# Substitutions in a minibinder against an organic solvent tolerance-like domain

The target is an organic solvent tolerance-like N-terminal domain-containing protein from Pseudomonadota.

Target sequence: MSKRPIRTFKHCMLTVCTFMLLPYASLALDSDKEQGVTWEADGDSSMKIVGDLRILEMSKNVRVTQGTLEILGDEATFEHSVITGELKKVTVRGNPVQYQQQLNDEGGIVVGSSRTLSFFTDEIDGNTILELVGEASIKSPDSTMKCSAITYVVDQDLIREAVGPCAGALSPTAN

Starting binder: DDETIFFDLDVTEDGLEFEADGERFEITRSDPEKAIEALFRLRERLGDTRLFRFLRAKIRALLAQ

Predicted structure:
Amino acid sequence: MSKRPIRTFKHCMLTVCTFMLLPYASLALDSDKEQGVTWEADGDSSMKIVGDLRILEMSKNVRVTQGTLEILGDEATFEHSVITGELKKVTVRGNPVQYQQQLNDEGGIVVGSSRTLSFFTDEIDGNTILELVGEASIKSPDSTMKCSAITYVVDQDLIREAVGPCAGALSPTAN
Amino acid sequence: DDETIFFDLDVTEDGLEFEADGERFEITRSDPEKAIEALFRLRERLGDTRLFRFLRAKIRALLAQ
Repeated sequence: MSKRPIRTFKHCMLTVCTFMLLPYASLALDSDKEQGVTWEADGDSSMKIVGDLRILEMSKNVRVTQGTLEILGDEATFEHSVITGELKKVTVRGNPVQYQQQLNDEGGIVVGSSRTLSFFTDEIDGNTILELVGEASIKSPDSTMKCSAITYVVDQDLIREAVGPCAGALSPTAN
Repeated sequence: DDETIFFDLDVTEDGLEFEADGERFEITRSDPEKAIEALFRLRERLGDTRLFRFLRAKIRALLAQ
């Protein structure tokens, strides 16, 4: 009686349902962190070692991607740990640098711009941070904020810091 | 076509100053009742937008010091 149908059925269904739910947790901001950072550039590149950092510099039509995250600019600097090979920080410069990314939960697209954009992981909380400096702008589906500098926390879709003067606007989808 | 709300965010050790939709907000750690009133007024003007959430976070951080 208790041999096959109940044990096999319940175990198989529970296992399959649990396993299948994990791959669909997030398809945008959260899943982007699981992707590798890639880049393209049209100009020459150079590399040097400074202390514990391997610094790669490149120019001309720079494109940096990580899943749906995309940064476009004129020049970039990539800093890697010599010890671990880990990418620590990317700095992109342009007139302007342009950023975009797909938000979680069909929240639309966030777009940003600045003169300089830095992309790195906060070592304390593990969040991906964008620091936009120089005529900084972040446009979300519900609002736009423009400042001299903006610190944007990608994982949380949250502006953490802003340096004035600032101006904001509501978008048609707000309220 | 979007409604533009100009503000000048000025953050100091003692307080937070900004202007939103023609109204100036001046909030200090010593006057938490002003901060609460500002949150209600900002919520009414901006809705639950990312702009409002940013300003709310700054006000809450000031009060937590």

All structures and binding effects described here are computed, and none has been measured.

## L46->Q

L46->Q in the binder is expected to lower affinity for the target. In the starting design, our reference, L46 on the first helix rests against target L170. With glutamine, the complex can no longer be placed reliably, perhaps because a polar amide is a poor partner for leucine. The reference stays.

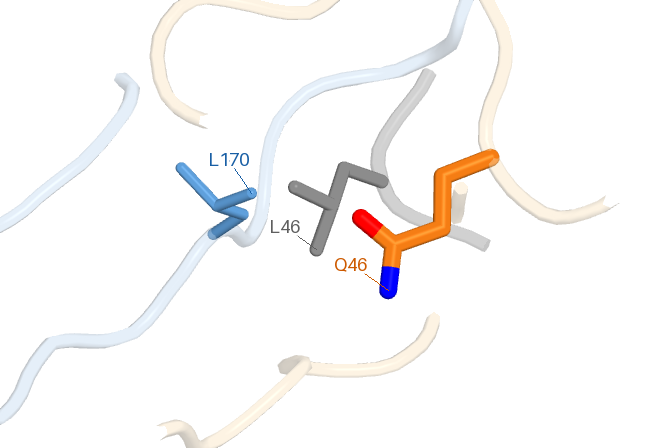
L46->Q beside target L170, with the old side chain gray, the new one orange and target residues blue. The close-ups each come from a single predicted structure, whose polar contacts are dashed; the text follows the consensus of the predictions, so the two can differ.

## R45->Q and L46->I

Following R45->Q and L46->I, the binder is predicted to bind much more weakly. In the reference, R45 grazes target L170 and L46 packs against it, while the variant has no dependable pose. Isoleucine is still hydrophobic, so its branched shape may matter, but losing the arginine could equally be responsible. Neither substitution is kept.

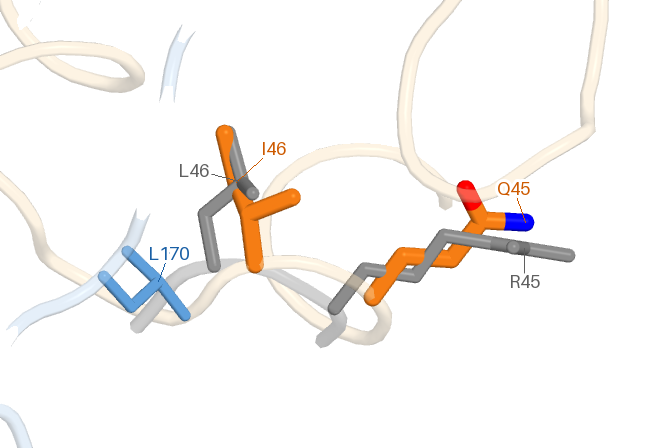
L46->I and R45->Q near target L170, with the variant laid onto the reference pose.

## D2->E

My read on the prediction for D2->E: probably no real difference in affinity. D2, in the binder's opening loop, lies against target P172, whereas the longer glutamate finds no lasting partner. That contact therefore seems dispensable, and the reference is unchanged.

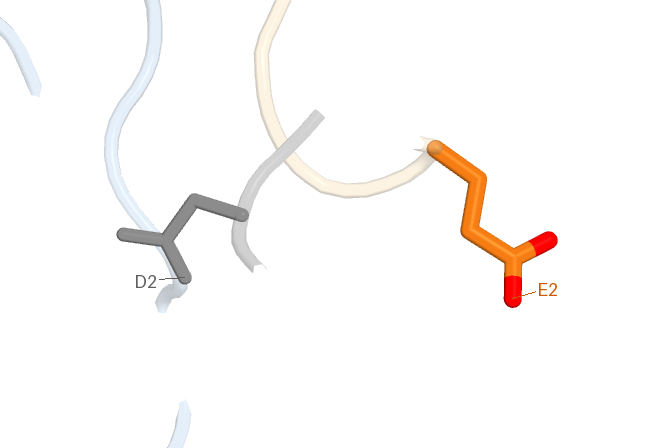
D2->E, with the old binder laid onto the new pose and no target residue close enough to draw.

## L9->M, L51->F and K58->H

With L9->M, L51->F and K58->H, the modelled grip on the target loosens sharply. In the reference, L9 on the first strand packs against target C166. On the second helix, L51 touches target G168 and hydrogen-bonds through its backbone to S143, while K58 forms a salt bridge with target E161.

The variant's placement is uncertain, and it is dropped. Phenylalanine may crowd the interface, and a mostly neutral histidine would replace lysine's charge poorly, but these effects cannot be separated.

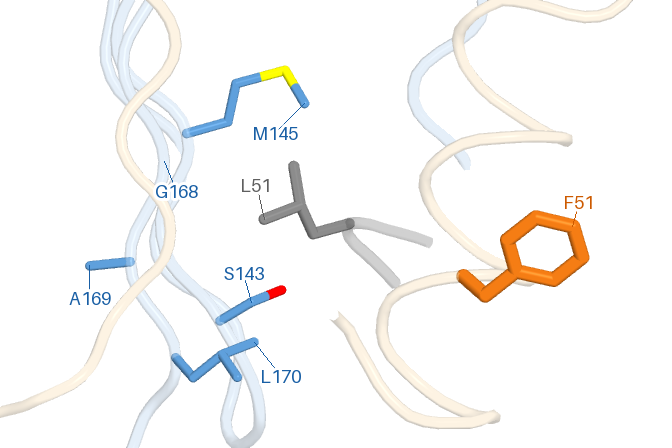
L51->F near target S143, M145, G168 and L170, with the variant laid onto the reference pose.

## D2->G and D8->E

D2->G and D8->E are together expected to raise affinity. Glycine gives up the contact with target P172, and position 8 on the first strand shifts its light touch from target P165 and C166 to C166 and A167.

Elsewhere, binder I5 gains a backbone hydrogen bond with target L170, F7 reaches A169, and R50 hydrogen-bonds to S140, although T49 and R50 lose some contact with D142. The benefit may come from the strand settling differently along the target. This variant becomes the reference.

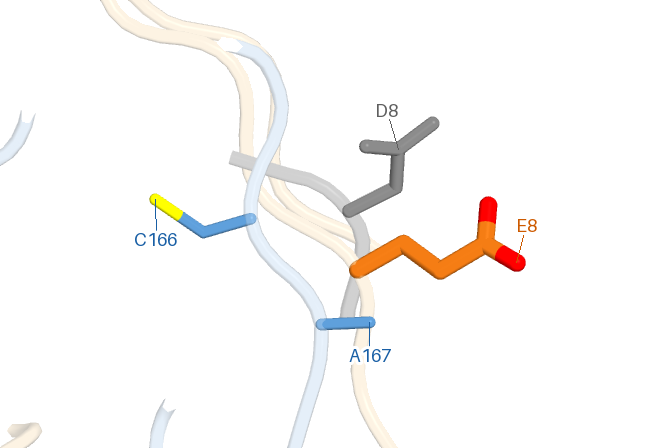
D8->E beside target C166 and A167, with the old binder laid onto the new pose.

## D1->S, F7->Y and L46->Y

Following D1->S, F7->Y and L46->Y, the binder is predicted to bind more strongly. Y7 keeps phenylalanine's packing along target A167 to A169 and its backbone bond with G168. It loses contact with M145 but hydrogen-bonds to the backbone of target T144, a plausible benefit of the added hydroxyl.

Y46 covers target L170 as leucine did, while binder T49 loses that contact. S1 brushes target P172, where aspartate had no steady partner. All three substitutions enter the reference and share the credit.

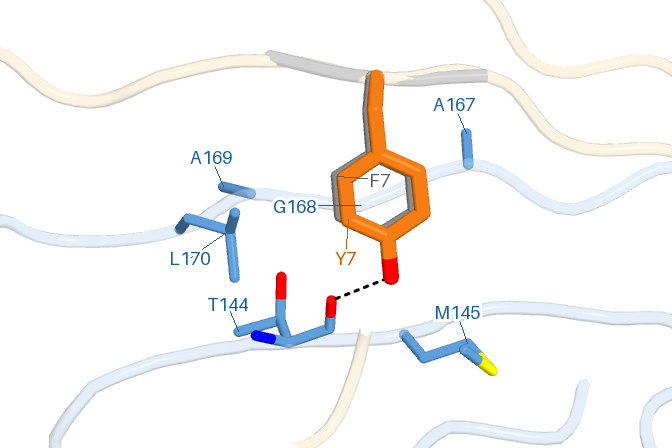
F7->Y among target T144, M145 and A167 to L170.

## I5->T, Y7->F, R53->T and F54->Y

My read on the prediction for I5->T, Y7->F, R53->T and F54->Y: probably a loss in affinity. F7 packs against target M145 and L170 but cannot hydrogen-bond to T144. T5 retains the backbone bond with target L170, and T53, like the arginine, only skims L158. Y54 preserves the packing on target I159 to A162 and adds a hydrogen bond to the A162 backbone.

Losing the hydroxyl at position 7 is one possible cause, and an extra bond elsewhere evidently does not guarantee a gain. The reference stands.

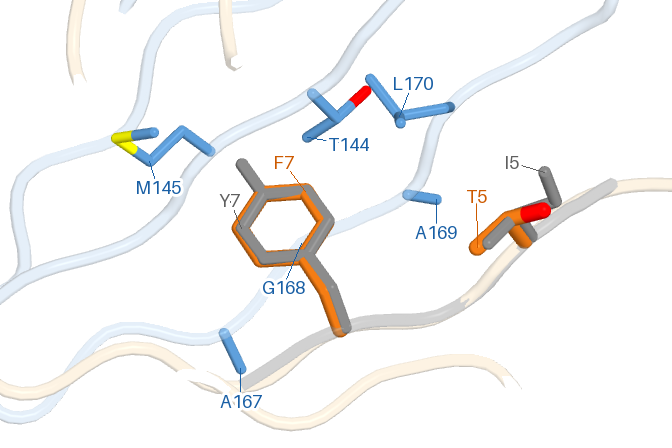
Y7->F and I5->T near target T144, M145 and A167 to L170.

## E8->K, R50->F and K58->R

With E8->K, R50->F and K58->R, the computed grip loosens greatly. Binder R50 forms salt bridges with target D142 and D157. Phenylalanine replaces them with packing on I138, S140, S143, T144 and I159. R58, though still positive, loses the bridge to target E161, while K8 touches the target as lightly as glutamate did.

New contacts from binder T4, Y7 and T49 do not compensate, which suggests that these target acids need well-placed positive partners. The variant is set aside.

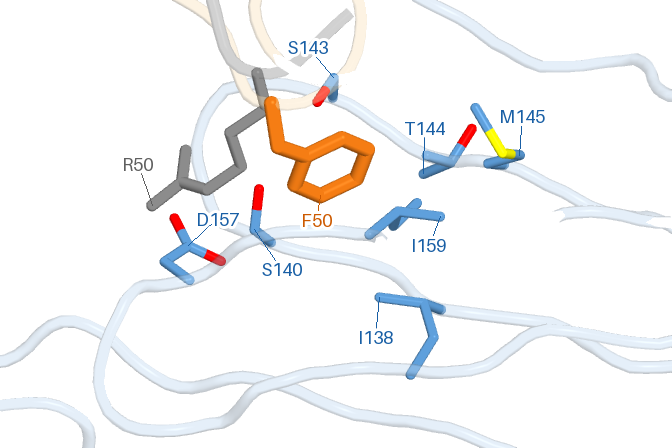
R50->F among target I138, S140, S143, T144, D157 and I159.

## D10->T and Y46->D

D10->T and Y46->D are expected to lower affinity substantially. In the reference, D10 on the first strand lies against target P165 and Y46 covers L170. No trustworthy pose emerges for the variant. A short, charged aspartate beside the target's leucine is a likely culprit, though T10 may contribute. Neither is retained.

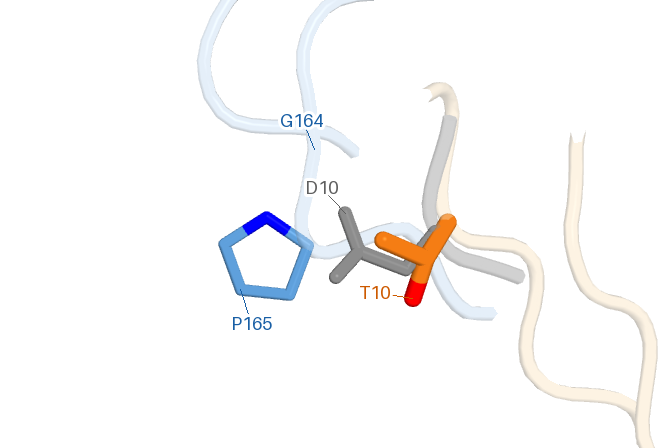
D10->T near target G164 and P165.

## V11->K

Following V11->K, the binder is predicted to bind far more weakly. V11 on the first strand only grazes target A162, and lysine makes no steady contact, while binder T49 and R50 regain contacts with target D142. These small changes do not explain so large a loss. Valine may support the binder's own fold, and it stays.

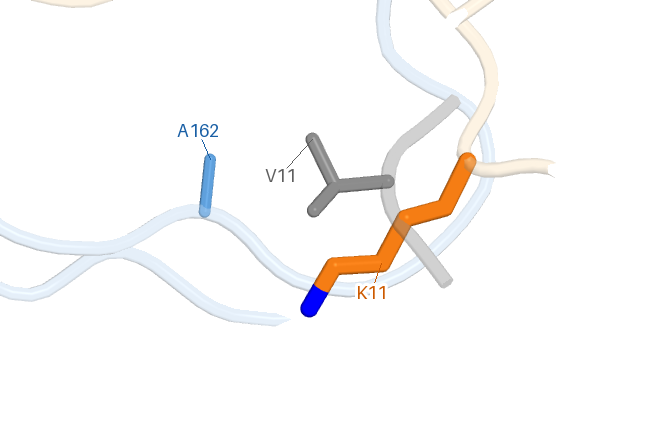
V11->K beside target A162.

## E3->D, Y7->M, L9->A and F54->Y

My read on the prediction for E3->D, Y7->M, L9->A and F54->Y: probably a large loss in affinity. The variant cannot be placed with confidence and is discarded. Methionine lacks the ring and hydroxyl that Y7 presents to the target, and alanine offers target C166 less surface than L9, so the strand may lose support. The other substitutions alter a faint contact with target L170 and P172 (E3) and the ring against I159 to A162 (F54).

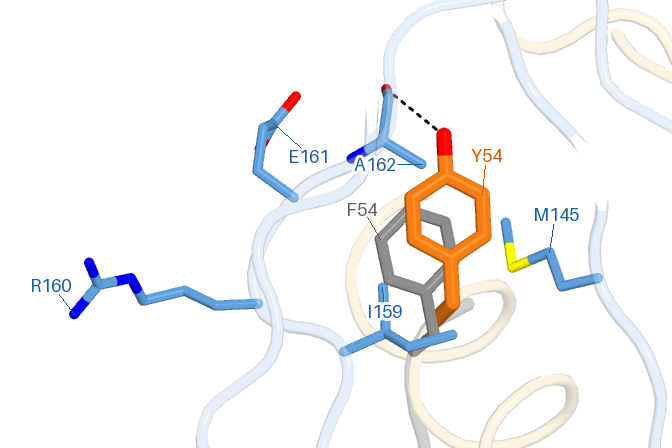
F54->Y near target M145 and I159 to A162.

## F6->L, E8->A, L9->Q and Y46->R

With F6->L, E8->A, L9->Q and Y46->R, the predicted grip loosens markedly, and the pose is unresolved. In the reference, F6 packs on target A169, E8 skims C166 and A167, L9 packs and pairs its backbone with C166, and Y46 meets L170. Putting polar side chains at both 9 and 46 plausibly spoils nonpolar packing, though no substitution is isolated. The reference holds.

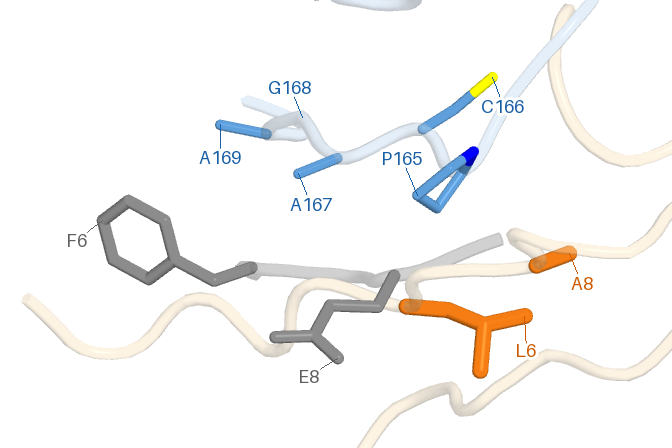
F6->L and E8->A along target P165 to A169, with the variant laid onto the reference pose.

## F6->E

F6->E is expected to raise affinity. Phenylalanine packs against target A169, whereas glutamate just brushes G168 and A169. Meanwhile, binder I5 gains packing on target P172, and T49 and R50 recover contacts with D142.

Side chains alternate along a strand, so position 6 should point away from the face carrying I5, Y7 and L9. A polar residue may suit that side and let its neighbors settle. This variant is the new reference.

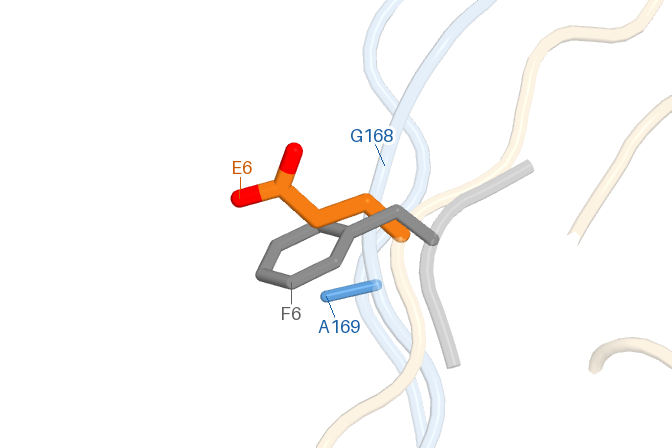
F6->E beside target G168 and A169.

## E13->D, L39->I, L51->I and A57->Q

Following E13->D, L39->I, L51->I and A57->Q, the binder is predicted to bind more strongly. I51 trades leucine's backbone bond to target S143 for packing on S143 and M145, while still touching L170. Q57 on the second helix reaches the backbone of target R160 with a hydrogen bond that alanine's side chain cannot make.

Loop position 13 and helix position 39 have no steady target contact before or after. Positions 51 and 57 are thus the likelier contributors, but all four substitutions are carried forward.

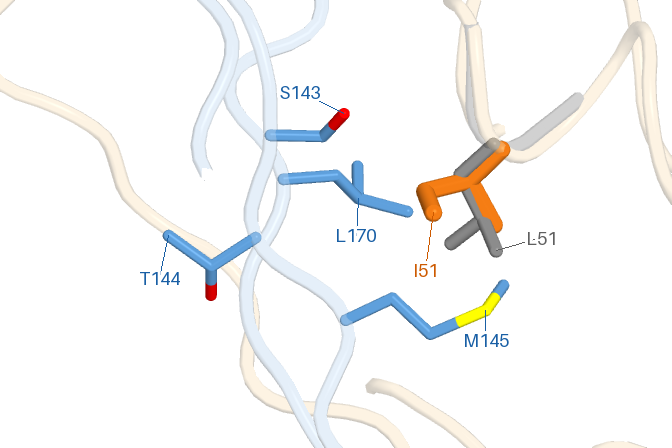
L51->I among target S143, T144, M145 and L170.

## F18->R and Y46->N

My read on the prediction for F18->R and Y46->N: probably a steep loss in affinity. F18, on the second strand, lightly touches target L170, and Y46 packs against it. With both rings replaced, no reliable pose is found. The leucine may lose its nonpolar surroundings, or arginine may disturb the binder's core. The reference is kept.

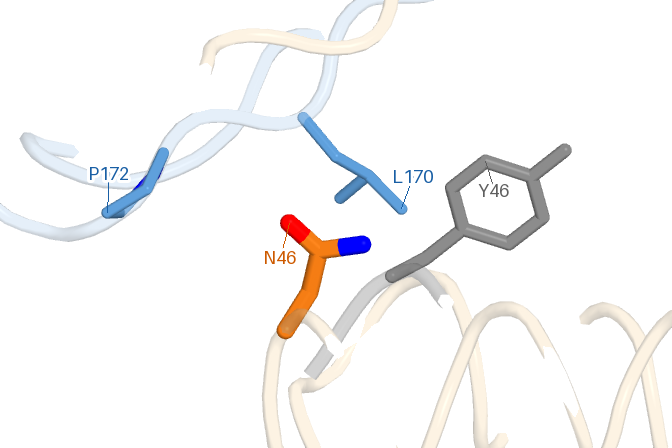
Y46->N near target L170 and P172.

## T4->F, Y7->M, R50->Y and I51->Q

With T4->F, Y7->M, R50->Y and I51->Q, the modelled grip loosens severely, leaving the pose uncertain. The new side chains lack the hydroxyls that T4 and Y7 offer target S171 and T144, and the charge that R50 offers D142 and D157. Glutamine also brings polarity to where I51 meets target M145 and L170. Any of these could matter, and none is adopted.

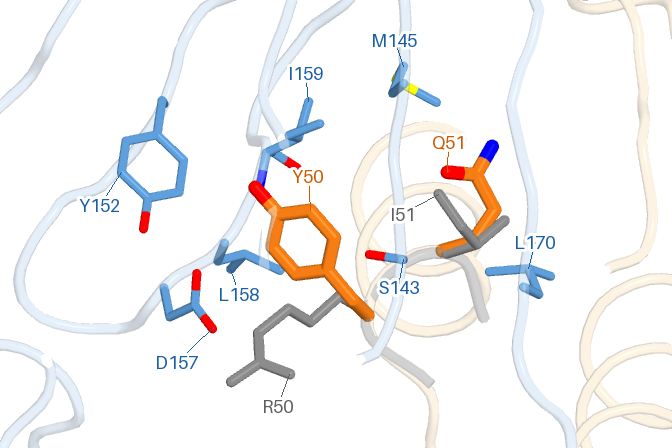
R50->Y and I51->Q near target S143, M145, D157, I159 and L170.

## The final design and what the target wants

The best design is the reference established by E13->D, L39->I, L51->I and A57->Q. It also carries D1->S, D2->G, F6->E, F7->Y, D8->E and L46->Y. Its predicted binding is far better than the starting design's, and its interface is modelled with confidence.

Final binder: SGETIEYELDVTDDGLEFEADGERFEITRSDPEKAIEAIFRLRERYGDTRIFRFLRQKIRALLAQ

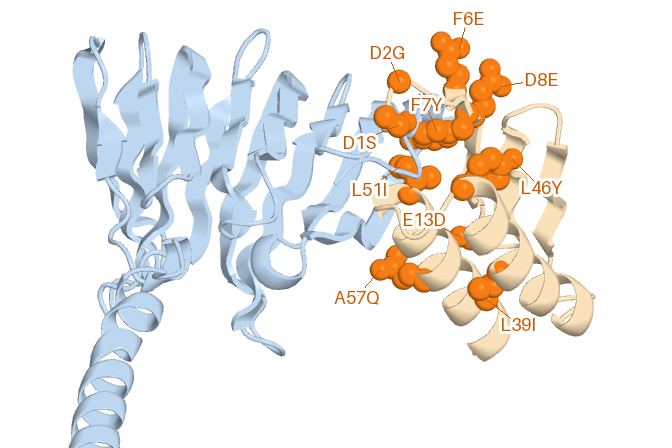
The final complex, with the target pale blue, the binder pale orange and side chains that differ from the start as orange spheres.

The predictions favor a binder strand that pairs its backbone with the target's: I5 with L170, Y7 with G168 and L9 with C166. They favor nonpolar side chains at 5 and 9, tyrosine at 7 to reach target T144, glutamate over phenylalanine at 6, and valine over lysine at 11.

On the helices, they favor tyrosine or leucine at 46 and isoleucine or leucine at 51 around target L170, with F54 against target M145 and I159 to A162. The preferred polar partners are binder R50 for target D142 and D157, K58 for E161, and Q57 for the R160 backbone.

The predictions argue against small polar or charged residues at 46, aromatic replacements for R50, and methionine at 7. Most of these preferences come from combined substitutions, so they are less certain than those isolated by L46->Q, V11->K and F6->E.